# A nanobody against the strawberry allergen Fra a 1.06-like

The target is major strawberry allergen Fra a 1.06-like.

Target sequence: MGVTCFSQEFTTSVSPSRMFKALVLESHNLIPKIVPQGIKSIEFVEGDGGVGSIKQTNFPEGGHFKCLKHRIDAIDTMNFICKYTLIEGDIIFDKLEKVVYEVKFEASSTGGCVCKMTSEYI

Starting nanobody, numbered sequentially rather than by an antibody scheme: EVQLQESGGGLVQAGGSLRLSCAASGRTDSIIIMGWFRQAPGKEREFVAEIRFITGSIYYADSVKGRFTISRDNAKNTVYLQMNSLKPEDTAVYYCAAAGEFIFFLYYWGQGTQVTVSS

Co-folded model of the target and the binder:
């Protein structure tokens, strides 16, 4: 059985440091405000956002999915890299797939940011 | 951003068949799961079937196993729900759902299509 990997990227005019701050460091404050129709809240149920912290994403009522939990495995603030693992889904699904993520925010040649995400499905 | 359009609902006699379609449009390259939910009058929305794009895994609710089949046309970002051996208990509004993921999960819902199974 091999590991299934998936990669995505997008570009933005916003700098790597600002993207990293918004989507990694401050995501619990910012993401629910940006997409309230899709994400009700994000909270740390363990830790304060550093390595080893557990982040819970809560979804709006009425959908199939209630929440997900990720463990933060690594944070590199110099190179704008975060690694994290999906460790718990909604208890309605007993068949959680283990997924390990890496997000990286790099300077674009045109002055903004290239945001890259890699996911490994185990 | 992502729009989901269902089609194929209608009135059918018990024991009959229907095929639902859901076409995704917009920013579809982030979609990793599509599926079907249903809601009967006075009841909570319930899971019916899903297909996970990255792994190819397919899941069904126990109440529809062996009667319903979900499938995907990857070239068109379209999923289908083939509903066979329909029962009056299958009467509901059927909703297409999708999950997209970049850094965080977002879920999208269609407007629903009515399926009515008469006895």
């Amino acid at each position: 059985m091999g590991v299934t990997c998936f990669s995505q990227e997008f570009t933005t005019s916003v700098s790597p440091s600002r993207m990293f701050k918004a989507l990694v460091l401050e995501s619990h404050n910012l993401i629910p405000k940006i997409v309230p129709q899709g994400i009700k809240s994000i909270e740390f149920v363990e830790g304060d956002g550093g390595v080893g912290s557990i982040k819970q994403t809560n979804f709006p009522e009425g959908g199939h999915f209630k929440c997900l939990k990720h463990r933060i495995d690594a944070i590199d603030t110099m190179n704008f890299i975060c690694k994290y693992t999906l460790i718990e889904g909604d208890i309605i699904f007993d068949k959680l797939e283990k997924v390990v993520y890496e997000v990286k925010f790099e300077a674009s040649s045109t002055g903004g940011c290239v945001c890259k995400m890699t996911s490994e499905y185990i | 951003e992502v729009q989901l359009q269902e089609s194929g609902g209608g009135l059918v006699q018990a024991g009959g068949s229907l095929r639902l379609s859901c076409a995704a449009s917009g920013r579809t390259d982030s979609i990793i799961i599509m599926g079907w939910f249903r809601q009967a009058p006075g009841k909570e929305r319930e899971f019916v079937a899903e297909i996970r794009f990255i792994t190819g895994s397919i899941y069904y609710a126990d109440s529809v196993k062996g009667r319903f089949t979900i499938s995907r046309d990857n070239a068109k970002n379209t999923v289908y729900l083939q509903m066979n051996s329909l029962k009056p208990e299958d009467t509901a509004v059927y909703y297409c759902a999708a999950a997209g993921e970049f850094i965080f999960f977002l879920y999208y819902w269609g407007q629903g299509t009515q399926v009515t199974v008469s006895s």

All structures here are predicted, and every judgment of binding is computed from them rather than measured.

## The CDR1 edge and the CDR3 loop

The first candidate changes aspartate 29 to lysine in CDR1, where the aspartate grazes target Phe6 and Gln8. Following this substitution, predicted binding is enhanced, and the candidate becomes the parent sequence. The lysine itself only brushes Gln8, but the pose shifts: binder Glu50 gains a hydrogen bond to target His64, while binder Arg52 loses its salt bridge to target Glu97. The benefit may come from this repositioning.

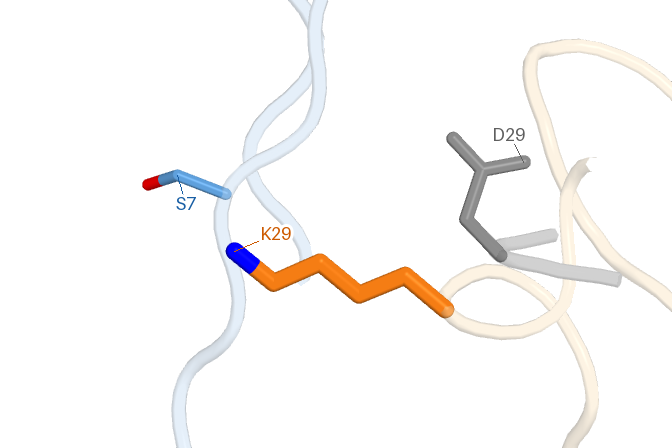
Aspartate 29 to lysine near target Ser7, with the old side chain gray, the new one orange and the target blue. Here and below, any dashes link polar atoms that lie close in one sampled model; some don't hold up in repeat predictions, and the text doesn't count them.

Next come serine 30 to aspartate, phenylalanine 105 to proline and tyrosine 107 to aspartate. The serine skims target Gln8, the phenylalanine rests on target Phe59, Phe65 and Leu68, and the tyrosine meets target Phe65. Together, these substitutions improve modelled binding, and all are carried forward. Asp30 hydrogen-bonds to Gln8, Pro105 keeps the same hydrophobic partners, and Asp107 hydrogen-bonds to the backbone and side chain of target His64. The added polar contacts plausibly help, though the credit cannot be divided.

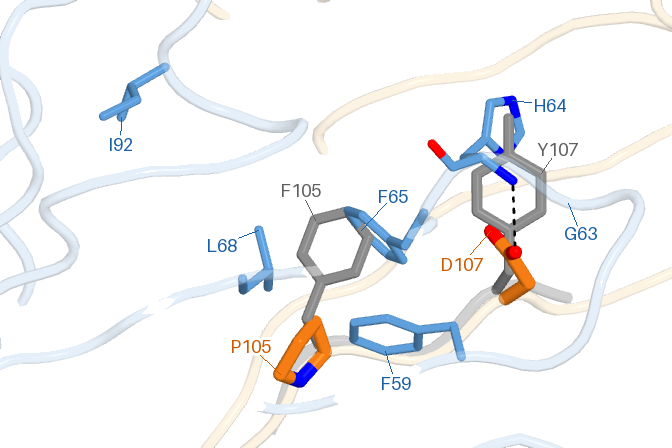
Phenylalanine 105 to proline and tyrosine 107 to aspartate, with target Phe59, His64, Phe65 and Leu68.

Another candidate combines methionine 34 to phenylalanine, isoleucine 54 to valine and isoleucine 103 to asparagine. Met34 has no steady contact, Ile54 in CDR2 lies against target Phe6, Leu96 and Tyr121, and Ile103 touches target Leu23 and Val103. In this model, the binder appears worse at binding, so the parent stays. Phe34 grazes target His64, Val54 reaches only target Thr4, and Asn103 turns to target Tyr84 and Tyr101. Lost hydrophobic packing at 54 or 103 is a likely cost.

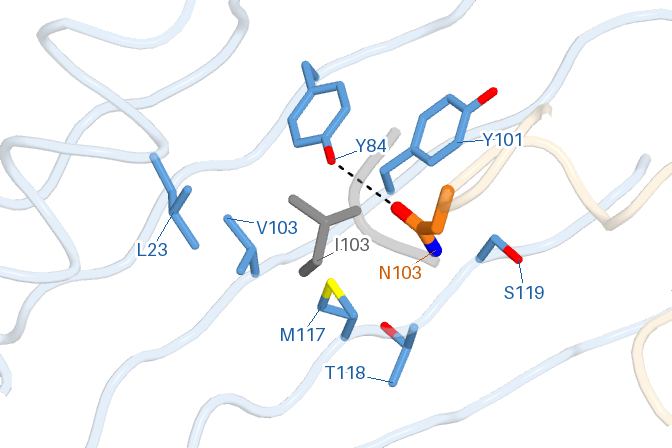
Isoleucine 103 to asparagine among target Leu23, Tyr84, Tyr101 and Val103.

Aspartate 30 to asparagine, leucine 106 to tyrosine and aspartate 107 to tyrosine come together. In the parent, these positions engage target Gln8, the Gly38–Ile39 loop and His64, respectively. In brief, the prediction is far worse. Asn30 still bonds to Gln8, but the pose moves and neither tyrosine finds a steady partner, suggesting that this end of CDR3 accommodates the pair of rings poorly.

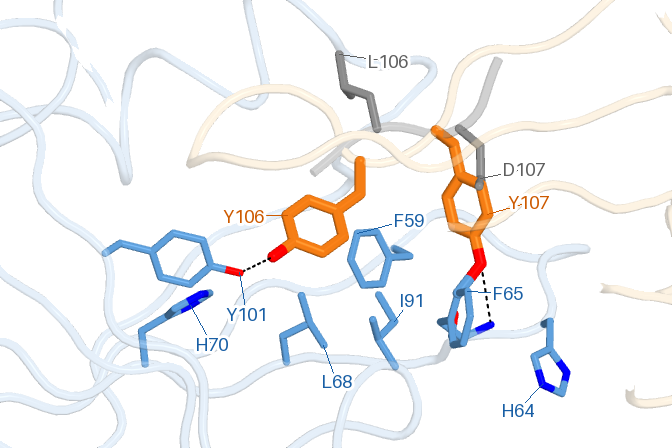
Leucine 106 and aspartate 107 each changed to tyrosine, with target Phe59, His64 and Phe65.

## CDR3 against the target's strands

Phenylalanine 102 to isoleucine replaces a ring that sits against target Gln8, Glu9, Phe10 and Met117. Applied to the parent sequence, it strongly disfavors predicted binding. No reliable pose emerges, so new contacts cannot be read. The broad aromatic ring may be an anchor that a smaller, branched side chain cannot replace.

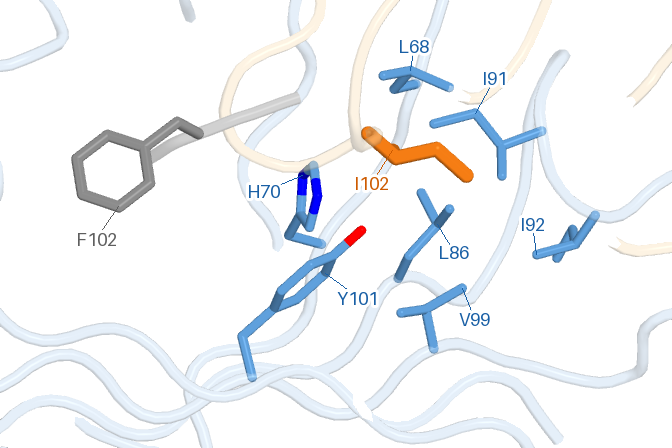
Phenylalanine 102 to isoleucine, laid onto the earlier pose, with target Leu68, Ile91 and Tyr101.

Isoleucine 103 to threonine alters the neighbor that contacts target Leu23 and Val103. With this substitution, the binder is expected to bind far less strongly. Threonine loses those partners and the backbone hydrogen bond to target Tyr84, and only skims target Tyr101. Both polar replacements tried here abandon the hydrophobic patch, which suggests that it needs a nonpolar side chain.

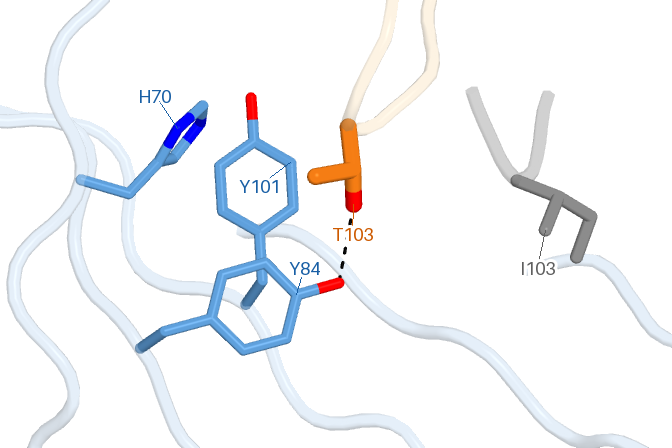
Isoleucine 103 to threonine, with the old binder laid onto the new pose, near target His70, Tyr84 and Tyr101.

## Around target His64 and Ile91

Glycine 35 to glutamate adds a side chain where the binder just approaches target His64. Following this substitution, computed binding is greatly reduced. The glutamate does hydrogen-bond to His64, but binder Phe37 and Asp107 lose contact with target Gly63. Crowding or burial of a charge may outweigh the new bond.

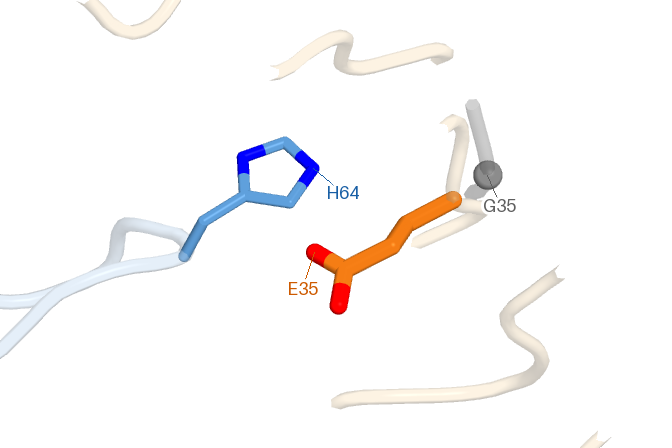
Glycine 35 to glutamate beside target His64.

The next candidate makes three substitutions: aspartate 30 to threonine, isoleucine 32 to valine and aspartate 107 to threonine. The original residues engage target Gln8, Ile91 and His64, respectively. Introduced together, they severely impair predicted binding. Thr30 merely brushes Gln8, Val32 moves to target Phe6, and Thr107 has no lasting contact. Losing both aspartates' hydrogen bonds probably matters, although no single substitution can be blamed.

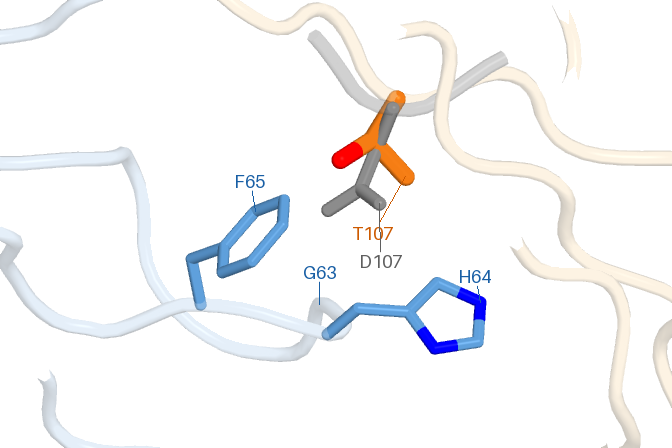
Aspartate 107 to threonine, with target Gly63, His64 and Phe65.

Isoleucine 33 to glutamine, arginine 52 to tryptophan and aspartate 107 to tyrosine follow. Ile33 and Asp107 both contact target His64, while Arg52 bonds to the backbone of target Asp90 and lies along Phe93 and Asp94. In this model, the candidate appears much worse at binding. Gln33 loses contact, Trp52 meets target Phe65, Ile91 and Ile92, and Tyr107 meets target Phe59 and Phe65. The new aromatic packing apparently cannot make up for the contacts surrendered.

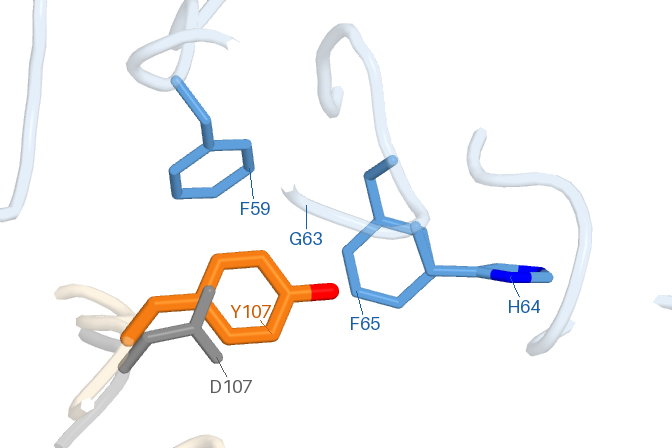
Aspartate 107 to tyrosine, with target Phe59, Gly63, His64 and Phe65.

## The flanks of the CDR3 tip

Glycine 100 to alanine changes a position with no steady target contact. In a word, the prediction is better, and this becomes the parent sequence. Alanine makes no steady contact either, but binder Phe102 now reaches target Cys115, Phe104 reaches target Ser27, and Ile33 reaches target Phe65. Alanine has less backbone freedom than glycine and may steady the loop.

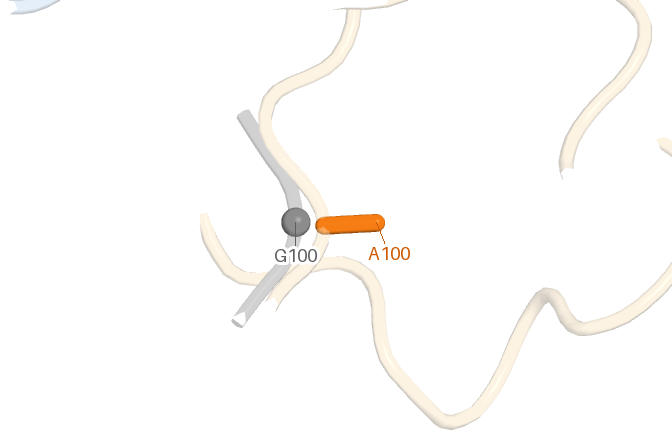
Glycine 100 to alanine, with no target residue close enough to draw.

Leucine 106 to isoleucine reshapes the side chain resting on target Gly38 and Ile39. Applied to the new parent, it disfavors computed binding. Isoleucine only grazes target Val35 and Gly38. Branching closer to the backbone probably spoils the fit against this loop.

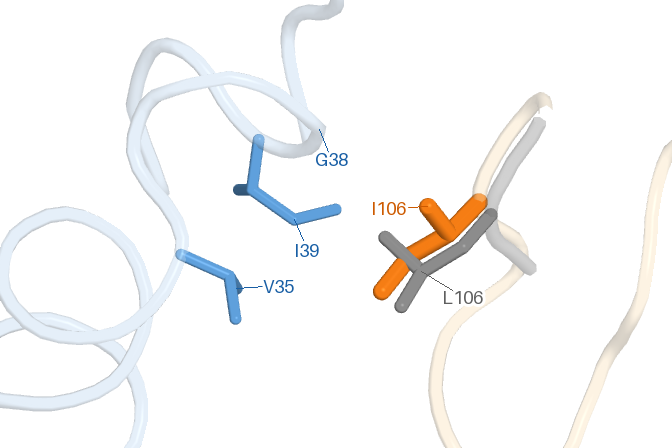
Leucine 106 to isoleucine beside target Val35, Gly38 and Ile39.

## The target's His64 and Phe93 loops

Isoleucine 33 to leucine alters a residue lying against target His64 and Phe65. With this substitution, the binder is predicted to bind much less strongly. Leucine keeps His64 but loses Phe65, and binder Ile32 loses target Ile91. The two side chains are isomers, so shape is the likely cause.

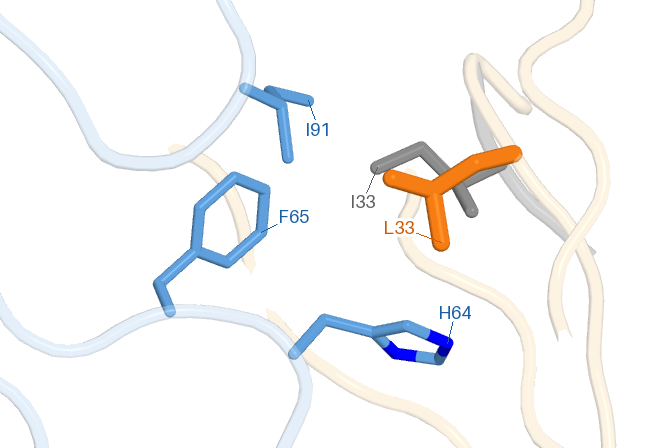
Isoleucine 33 to leucine, with target His64, Phe65 and Ile91.

Tyrosine 59 to phenylalanine, in CDR2, removes the hydroxyl from a residue that touches target Phe93 and hydrogen-bonds to target Asp94. Following this substitution, predicted binding is essentially unaltered, and the parent is retained. The ring still contacts both residues, so the hydrogen bond seems dispensable.

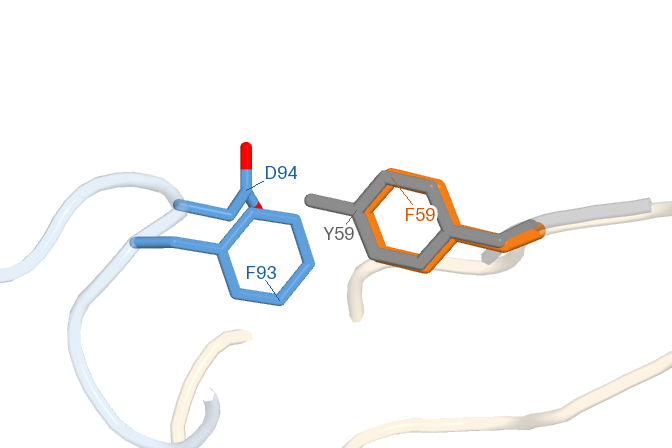
Tyrosine 59 to phenylalanine beside target Phe93 and Asp94.

Aspartate 107 to tyrosine now appears alone, replacing the residue that hydrogen-bonds to target His64. When introduced into this binder, it greatly impairs modelled binding. Tyrosine settles against target Phe59 and Phe65 and gives up those bonds. This isolates the value of Asp107 and suggests that its replacement contributed to the earlier combined losses.

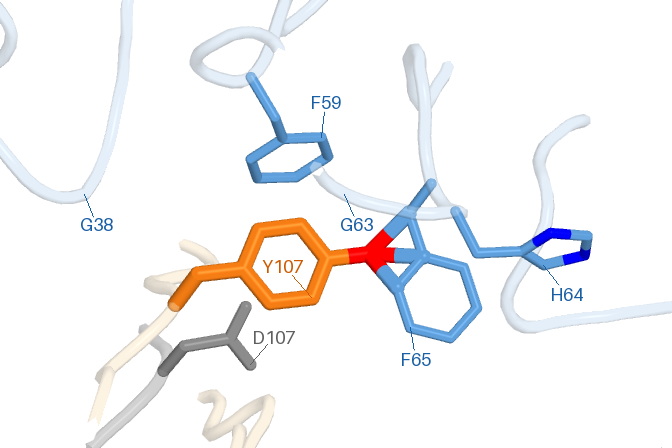
Aspartate 107 to tyrosine, with target Gly38, Phe59, His64 and Phe65.

Isoleucine 32 to leucine changes the CDR1 residue that contacts target Ile91. In this model, it leaves the binder far worse at binding. Leucine keeps Ile91 and adds target Tyr121, but binder Ile33 loses target Phe65, and binder Glu101 loses its backbone hydrogen bond to target Gln8. The altered shape may displace its neighbors, though the contacts do not fully explain so large a drop.

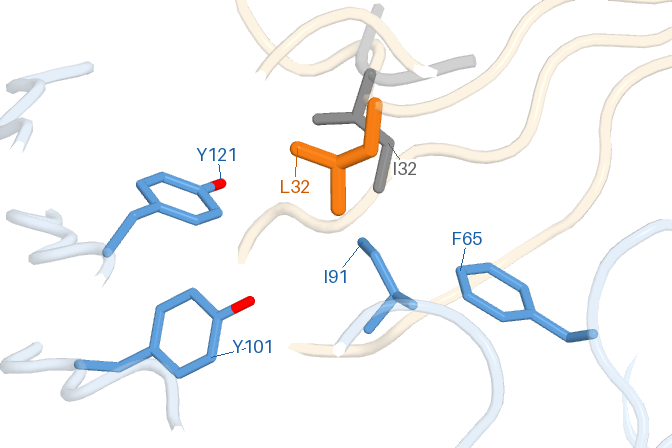
Isoleucine 32 to leucine, with target Phe65, Ile91, Tyr101 and Tyr121.

## What the predictions favor

The best design carries Lys29, Asp30, Ala100, Pro105 and Asp107. It has a confidently modelled interface and is predicted to bind far better than the starting nanobody.

Final sequence: EVQLQESGGGLVQAGGSLRLSCAASGRTKDIIIMGWFRQAPGKEREFVAEIRFITGSIYYADSVKGRFTISRDNAKNTVYLQMNSLKPEDTAVYYCAAAAEFIFPLDYWGQGTQVTVSS

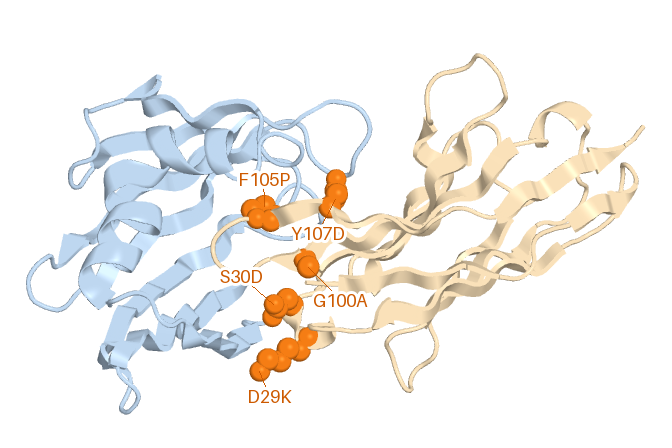
The final complex, with the target pale blue, the binder pale orange and the side chains that differ from the start as orange spheres.

The predictions favor a hydrophobic CDR3 tip: aromatic Phe102 against target Phe10 and Met117, nonpolar Ile103 against target Val103 and Phe105, and Leu106 against target Gly38 and Ile39. Binder Phe104, never varied, contacts target Ser27, Ile31 and Ile39, while Pro105 suffices against target Phe59, Phe65 and Leu68. Alanine is preferred to glycine at binder position 100.

Around this tip, the models favor Asp107 bonding to target His64, and isoleucines at binder positions 32 and 33 against target Ile91 and Phe65. Binder Asp30 bonds to target Gln8, though its contribution is never isolated, and position 59 accepts either tyrosine or phenylalanine.

They disfavor losing the ring at binder position 102, polar residues at 103, glutamate at 35 and tyrosine at 107. Even exchanging leucine and isoleucine at 32, 33 or 106 lowers predicted binding, so this target appears to demand the right side-chain shape as well as the right chemistry.